# Side-chain swaps in an antibody against glutaredoxin

The target was glutaredoxin from Betaproteobacteria: MTHGTPTSQAATCPAVLTLYGRAWCHLCDDMRAALEPLLAEFGARVDVIDIDADPALEARYNEAVPVLSCDGVELCRYHFDEVRVRAVLSARNNAPASPALP

The starting antibody Fv, with its heavy chain (HC) and light chain (LC) each numbered sequentially: VH: EVQLVQSGAEVKKPGASVKVSCKASGYSITYSYIHWVRQAPGQGLEWIGGIYPVSGETFYRRKFQGRVTMTADTSTSTVYMELSSLRSEDTAVYYCARVTWPTYGFAYWGQGTLVTVSS VL: DVQVTQSPSSLSASVGDRVTITCRSSESILNSNGRTYLSWYLHKPGKAPQLLIYEVSKRLSGVPDRFSGSGSGTDFTLTISSLQPEDFATYYCQQNQRNSSTFGQGTKVEIK

The predicted pose of the binder on its target:
Amino acid sequence: MTHGTPTSQAATCPAVLTLYGRAWCHLCDDMRAALEPLLAEFGARVDVIDIDADPALEARYNEAVPVLSCDGVELCRYHFDEVRVRAVLSARNNAPASPALP
Amino acid sequence: EVQLVQSGAEVKKPGASVKVSCKASGYSITYSYIHWVRQAPGQGLEWIGGIYPVSGETFYRRKFQGRVTMTADTSTSTVYMELSSLRSEDTAVYYCARVTWPTYGFAYWGQGTLVTVSS
Amino acid sequence: DVQVTQSPSSLSASVGDRVTITCRSSESILNSNGRTYLSWYLHKPGKAPQLLIYEVSKRLSGVPDRFSGSGSGTDFTLTISSLQPEDFATYYCQQNQRNSSTFGQGTKVEIK
Repeated sequence: MTHGTPTSQAATCPAVLTLYGRAWCHLCDDMRAALEPLLAEFGARVDVIDIDADPALEARYNEAVPVLSCDGVELCRYHFDEVRVRAVLSARNNAPASPALP
Repeated sequence: EVQLVQSGAEVKKPGASVKVSCKASGYSITYSYIHWVRQAPGQGLEWIGGIYPVSGETFYRRKFQGRVTMTADTSTSTVYMELSSLRSEDTAVYYCARVTWPTYGFAYWGQGTLVTVSS
Repeated sequence: DVQVTQSPSSLSASVGDRVTITCRSSESILNSNGRTYLSWYLHKPGKAPQLLIYEVSKRLSGVPDRFSGSGSGTDFTLTISSLQPEDFATYYCQQNQRNSSTFGQGTKVEIK
């Protein structure tokens, strides 16, 4: 993958996750609860989206919730994957600068 | 934009029935818990019951069991509440409301339907 | 059924005052998932109720910082730290469960 990041400013914004779910969905509540400590640990935030408030989201996700994404890339669904989410949050906070040539 | 639009005001005689509709604009009601709440003049908010449209499951406050029927038509995104054997104390503004995630509060409300029961 | 009782029923206050409203449930409303779905609403005549606080203490987006909620078990509190002219209204607490809900009787906040 390319390496030539235009700037190091990517580390100046907290990570923003998106969590899709619906009311009275036990797995949705479980995933939200499991995510909360990691948000605090990494200084990240989450946009929590009720799919039933948007016909396009309801049609797309239907019964396949919860879904947790970062920058449009799905991290996990149904059950929280702490290892993967932690890895993604760590990488964003510690993203290396482009290597300089000697 | 998401809206809940209710049917217009009703004037009824004691002993009659009233059926109030609540139509969702801009989203499906299939997986949405829709609740009904009323407020009589000079009184507080009173929960009546609700419906889960996909299963048709209804749940009513005990006070209203036997007099209230809630139904849903998912093809038109509309929920109905019918209250029978009306009395003067049923005079109230009737609201429909939707539970949202993750708040579990009633974040979306219809505009209200005034039902007047008078001789 | 769970009963929810507010105190006081009404109060008079001036702009800038700190206002505290309490809400007590007849039994614990802790859900099996460890969460408490206790909400606070603002209600003005001729308008639908407006959700302010959810899950005891969480402020809905767009609700001013002067509104705060607290509590646990059966005792809950809404605080308005510095009352503004638009805050004169009736406030309701509500417990919500999947197949039942209960509102408190309301607290009318009037201008002194």

All structures and changes in binding were computed from modelled interfaces, and none was measured.

## The CDR-H3 loop and its flanks

The first trial made the swap HC W101F in CDR-H3. The tryptophan had nestled among target L19 to A23, C28 and V48 to D50, hydrogen-bonding to D29 and, through its backbone, to D50. With phenylalanine introduced, predicted affinity fell, and the starting design remained the baseline for the next swap. The new side chain could not be placed reliably, but its smaller ring and missing hydrogen-bond donor were plausible causes.

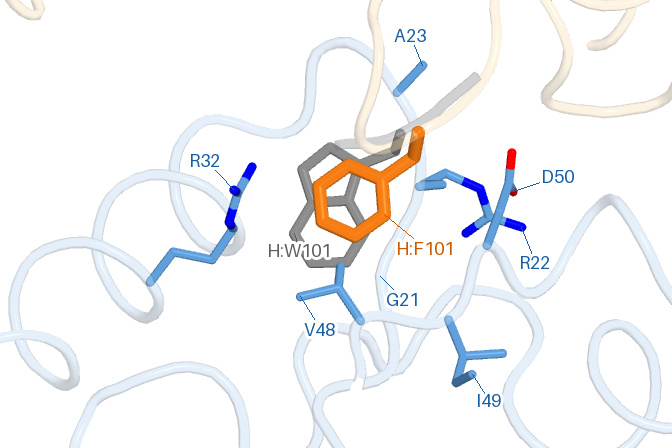
HC W101F near target G21 to A23 and V48 to D50, with the old side chain gray, the new one orange and target residues blue. Each close-up shows one of several predicted models, with close polar atoms joined by dashes; the description keeps to bonds found in a majority of the models.

Next came LC R35Y in CDR-L1, where arginine had formed a salt bridge with target E36 while lying close to the positive target R32. The predicted consequence was stronger binding, and the swap entered the baseline. Tyrosine hydrogen-bonded to target R32 and rested against R32 and A33, while LC Y37 gained a hydrogen bond to target D29. Replacing repulsion with packing probably outweighed the lost salt bridge.

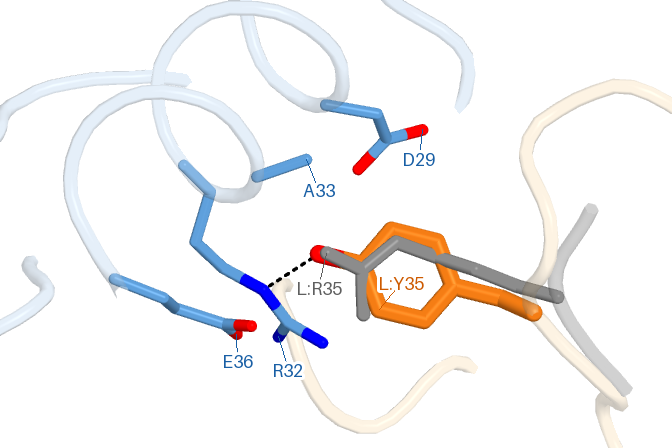
LC R35Y with target D29, R32, A33 and E36.

HC Y31W replaced a CDR-H1 tyrosine that lay against target R22 and E63 and hydrogen-bonded to N62 and E63. The variant was predicted to perform on par with the baseline and was set aside. Tryptophan lost both bonds but reached target D52 and bonded to E58, apparently an even trade.

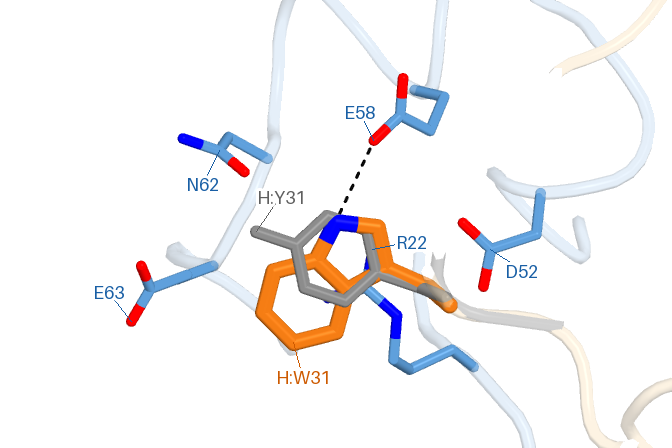
HC Y31W with target R22, D52, E58, N62 and E63.

## Around target W24 and D29

LC R98I changed a CDR-L3 arginine that leaned on target W24. Grafting it onto the baseline left the modelled grip unchanged, so arginine stayed. Isoleucine also touched target W24, suggesting that this contact needed no charge.

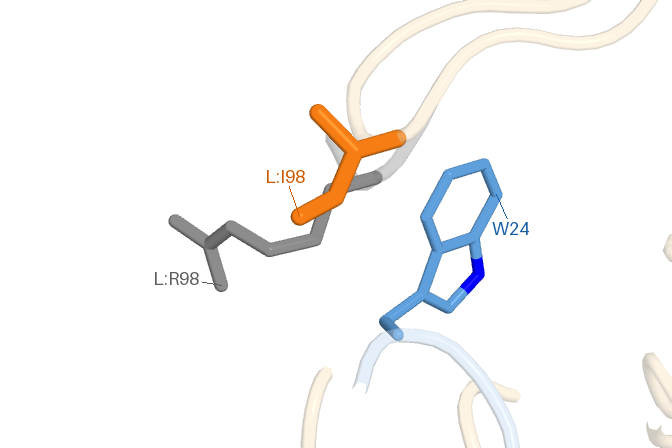
LC R98I beside target W24.

LC Y37W enlarged a CDR-L1 ring that touched target W24 and hydrogen-bonded to D29. Carrying it, the binder was expected to attach more firmly, and this became the baseline. Tryptophan kept the contact with target W24 but lost the bond, while LC N33 gained one to target D30. The broader ring may have fitted this surface better.

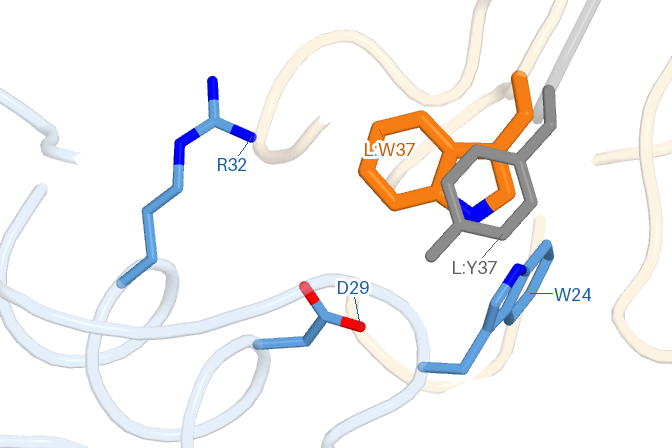
LC Y37W with target W24, D29 and R32.

LC R98P returned to the arginine beside target W24. With proline introduced, computed affinity held steady, and the swap was not kept. Proline still met target W24, so three very different side chains seemed to serve equally well.

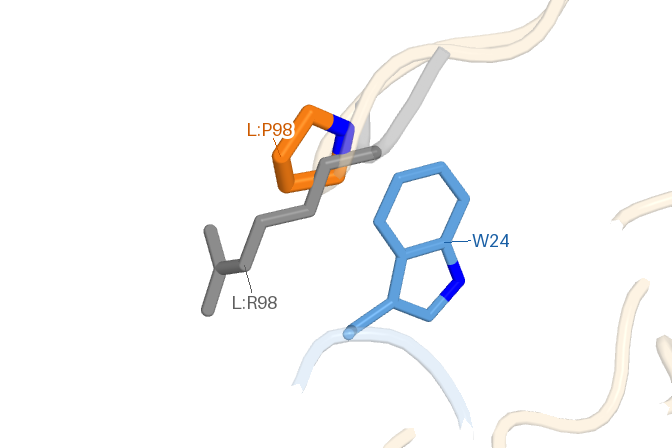
LC R98P beside target W24.

HC Y104N shortened a CDR-H3 residue that touched target A23, W24 and D29, with hydrogen bonds to D29 and the W24 backbone. The result was stronger predicted binding, and the swap joined the baseline. Asparagine kept both bonds. Elsewhere HC V99 reached target A23, HC S28 bonded to target E58, and LC N33 switched its bond from target D30 to H26, although HC R98 lost a salt bridge to target D50. Making the same bonds with less bulk probably let the surrounding loops settle better.

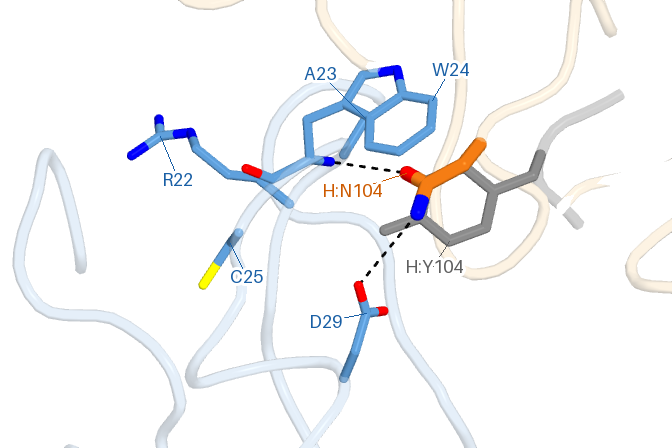
HC Y104N with target R22 to C25 and D29.

## The heavy-chain loops and CDR-L2

HC Y27F removed the hydroxyl from a CDR-H1 ring lying on target A53 and P55. In the model, the variant matched the baseline, which was retained. Phenylalanine still touched target A53, and nearby gains and losses appeared to cancel.

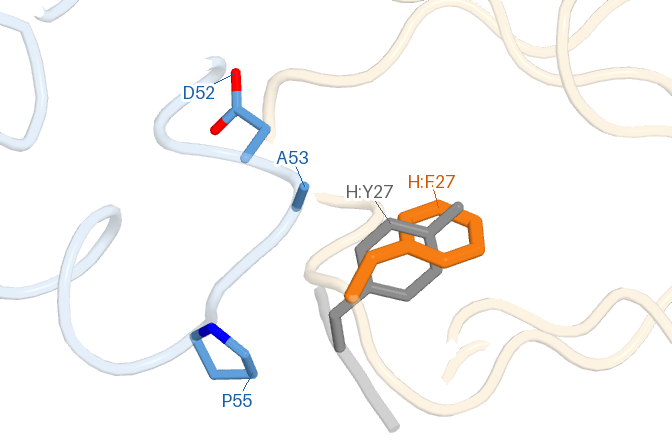
HC Y27F with target D52, A53 and P55.

HC N104A removed the amide that bonded to target D29 and the W24 backbone. Placing it in the baseline loosened the predicted grip, so asparagine stayed. Alanine touched target W24 but made neither bond, suggesting that small size alone was not enough.

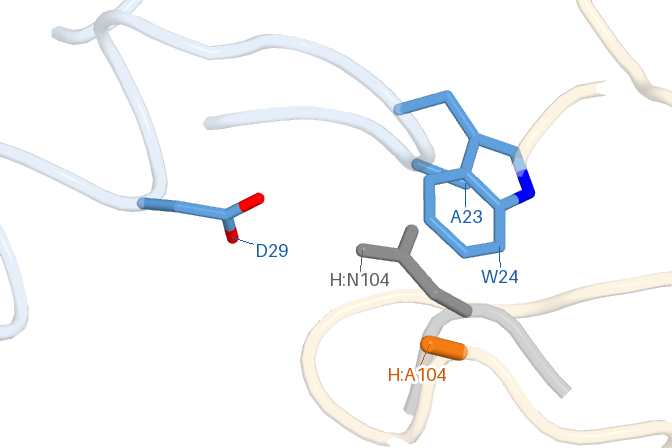
HC N104A with target A23, W24 and D29.

HC W101E put an acid where tryptophan had lain across the target's L19 to G21 and V48 to D50 strands. The binder carrying it was expected to attach far less firmly, and the swap was dropped. No dependable placement emerged for glutamate. It probably sacrificed packing while bringing negative charge near target D29 and D50.

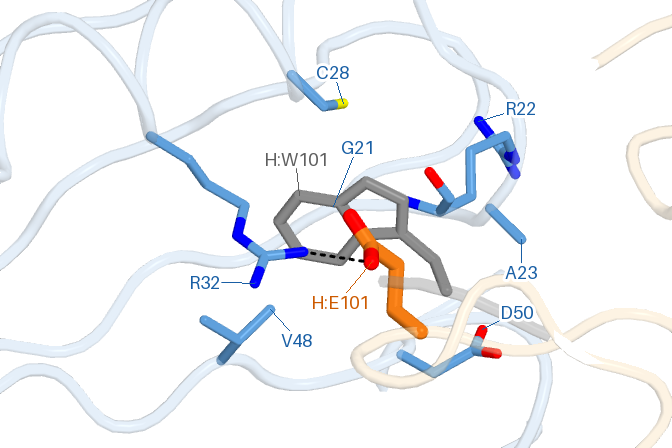
HC W101E with target G21 to A23, C28, R32, V48 and D50.

LC K58A removed a CDR-L2 positive charge close to target R32. With alanine introduced, predicted affinity stayed level, and lysine was retained. Alanine made no lasting contact, and LC E55 lost its salt bridge to target R32, which may have offset any relief from repulsion.

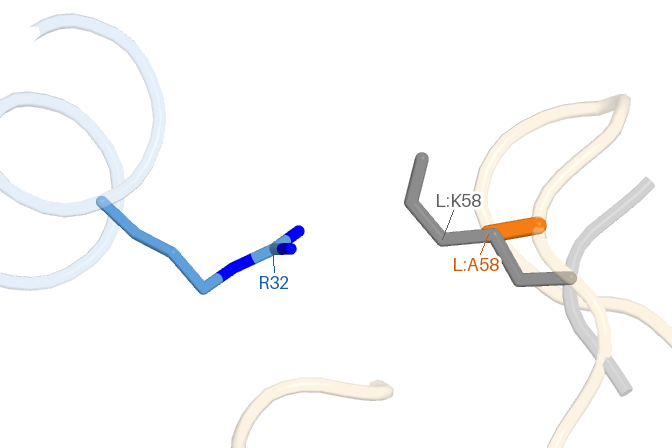
LC K58A beside target R32.

HC W101M exchanged the tryptophan on the target strands for a flexible, nonpolar chain. The computed consequence was much weaker binding, and the baseline stood. Methionine kept many contacts but lost target Y20, I49 and the hydrogen bond to D29, and HC N104 also lost its bond to target D29. Hydrophobicity alone apparently could not replace a broad ring with a donor.

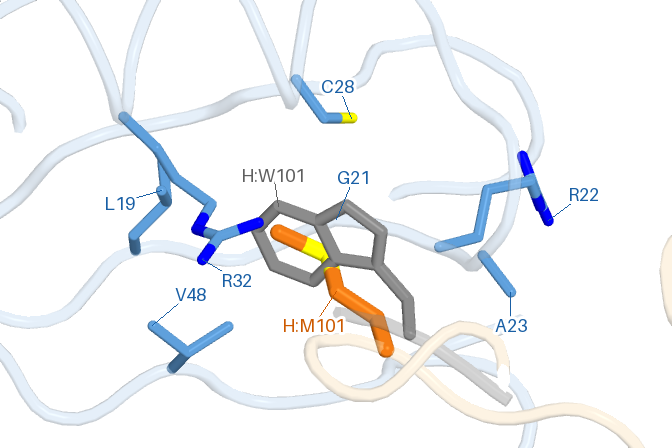
HC W101M with target L19, G21 to A23, C28, R32 and V48.

HC W101N tried a small amide in place of the same tryptophan, with its wide packing and bond to target D29. This variant was predicted to perform far worse than the baseline and was discarded. Asparagine bonded to the backbone of target I49 but no longer reached L19 to G21, C28, D29 or V48. It probably left too much of the site empty.

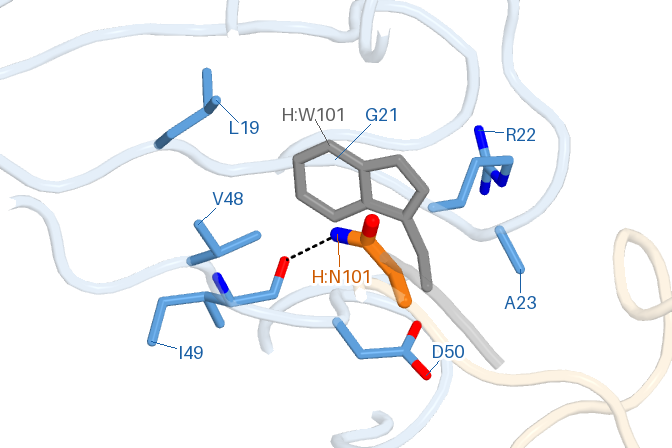
HC W101N with target L19, G21 to A23 and V48 to D50.

## CDR-H1 and target P55 to E63

HC S28K replaced the serine that hydrogen-bonded to target E58. Grafting it onto the baseline greatly loosened the modelled grip, so serine stayed. Despite its complementary charge, lysine found no stable partner, while HC Y27 lost target A53 and HC Y31 lost its bond to target E63. The longer chain may have unsettled the loop.

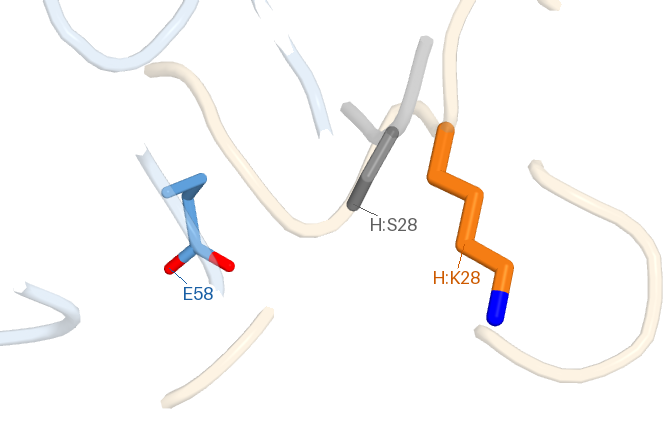
HC S28K beside target E58.

HC Y31R replaced the ring that now rested on target R22, E58 and E63 and bonded to N62 and E63. Carrying arginine, the binder was predicted to attach much less firmly, and the swap was rejected. Arginine formed salt bridges with target E58 and E63 but sat near the positive R22, and HC S28 lost its bond to target E58. Repulsion and disturbed neighbours likely cost more than the bridges returned.

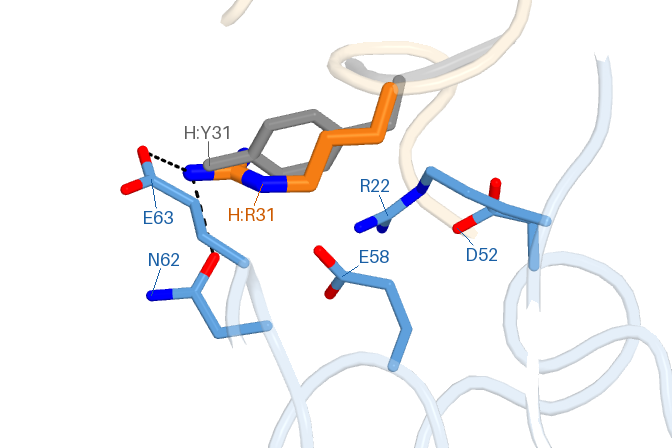
HC Y31R with target R22, D52, E58, N62 and E63.

HC G26I added a side chain where glycine had only grazed target P55. With isoleucine introduced, computed affinity was about the same, and glycine remained. The new side chain made no persistent contact, suggesting that this position lay at the fringe of the interface.

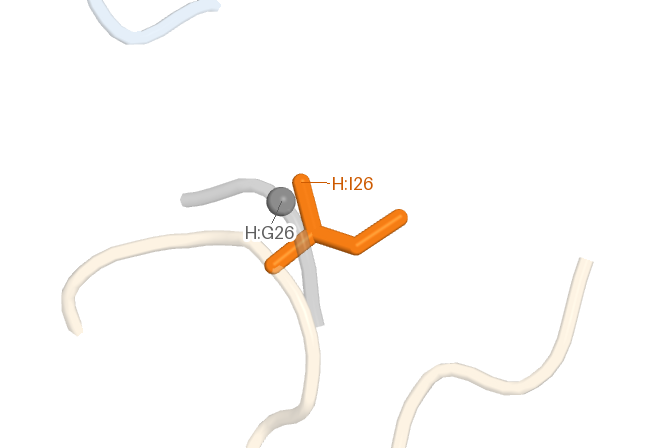
HC G26I, with no target residue near enough to be drawn.

## CDR-L3 and CDR-H3 beside target W24

LC N96V changed a CDR-L3 asparagine that touched target W24. The predicted result was preserved binding, and the baseline was left alone. Valine made the same contact, so the amide seemed dispensable.

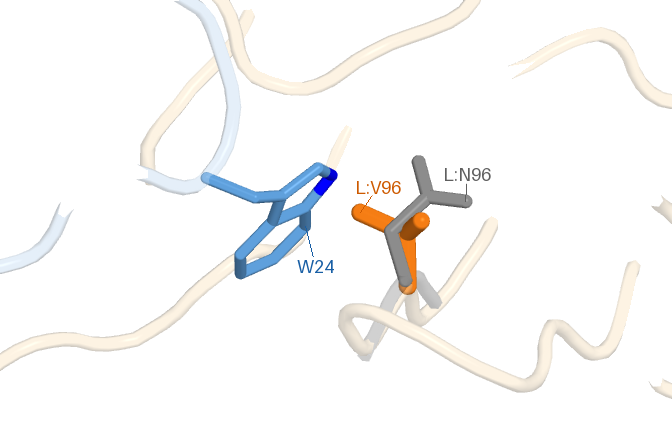
LC N96V beside target W24.

HC N104W put a large ring in place of the asparagine bonded to target D29 and the W24 backbone. The variant performed far worse than the baseline in the model and was dropped. Tryptophan touched target A23 and W24 and still bonded to D29, but the bond to the W24 backbone disappeared. HC S28, HC V99 and LC N33 also lost interactions that had arrived with asparagine, suggesting that the bulk shifted the surrounding loops.

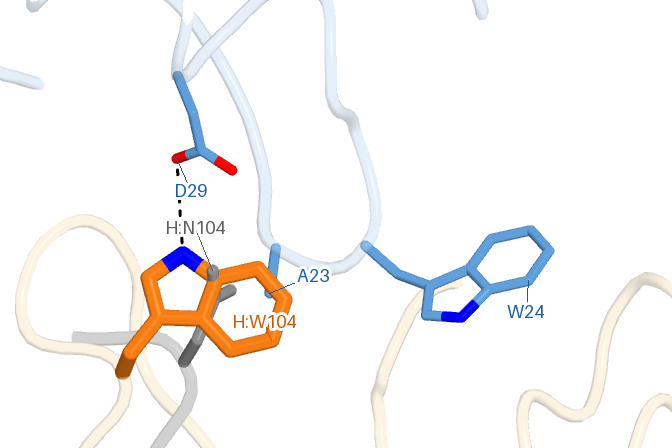
HC N104W with target A23, W24 and D29.

## The whole interface

The best design carried LC R35Y, LC Y37W and HC Y104N, and was predicted to bind far better than the starting antibody.

Its sequence was: VH: EVQLVQSGAEVKKPGASVKVSCKASGYSITYSYIHWVRQAPGQGLEWIGGIYPVSGETFYRRKFQGRVTMTADTSTSTVYMELSSLRSEDTAVYYCARVTWPTNGFAYWGQGTLVTVSS VL: DVQVTQSPSSLSASVGDRVTITCRSSESILNSNGYTWLSWYLHKPGKAPQLLIYEVSKRLSGVPDRFSGSGSGTDFTLTISSLQPEDFATYYCQQNQRNSSTFGQGTKVEIK

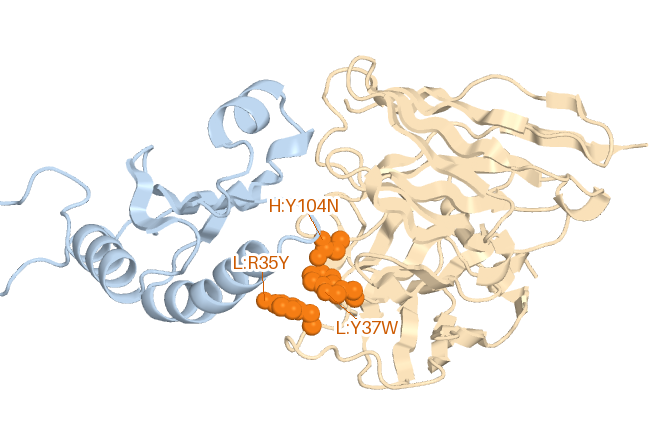
The final complex, with the target pale blue, the binder pale orange and the side chains from LC R35Y, LC Y37W and HC Y104N as orange spheres.

The predictions favored tryptophan at HC 101, spread across the target strands and bonded to target D29. Every replacement tried there fared worse, phenylalanine least so. At HC 104 they favored a compact polar side chain able to bond to both target D29 and the W24 backbone. In CDR-L1 they preferred aromatics, with tyrosine at LC 35 against the target helix around D29 and D30, and tryptophan at LC 37 against target W24 and D29. CDR-H1 was well served by serine at HC 28 and a hydrogen-bonding aromatic at HC 31.

HC 26, HC 27, LC 58, LC 96 and LC 98 tolerated the swaps tried without predicted gain. The changes to avoid, according to the model, were shrinking HC W101, giving up the backbone bond made by HC N104, and placing long positive side chains at HC 28 or HC 31, however inviting the target's nearby glutamates looked.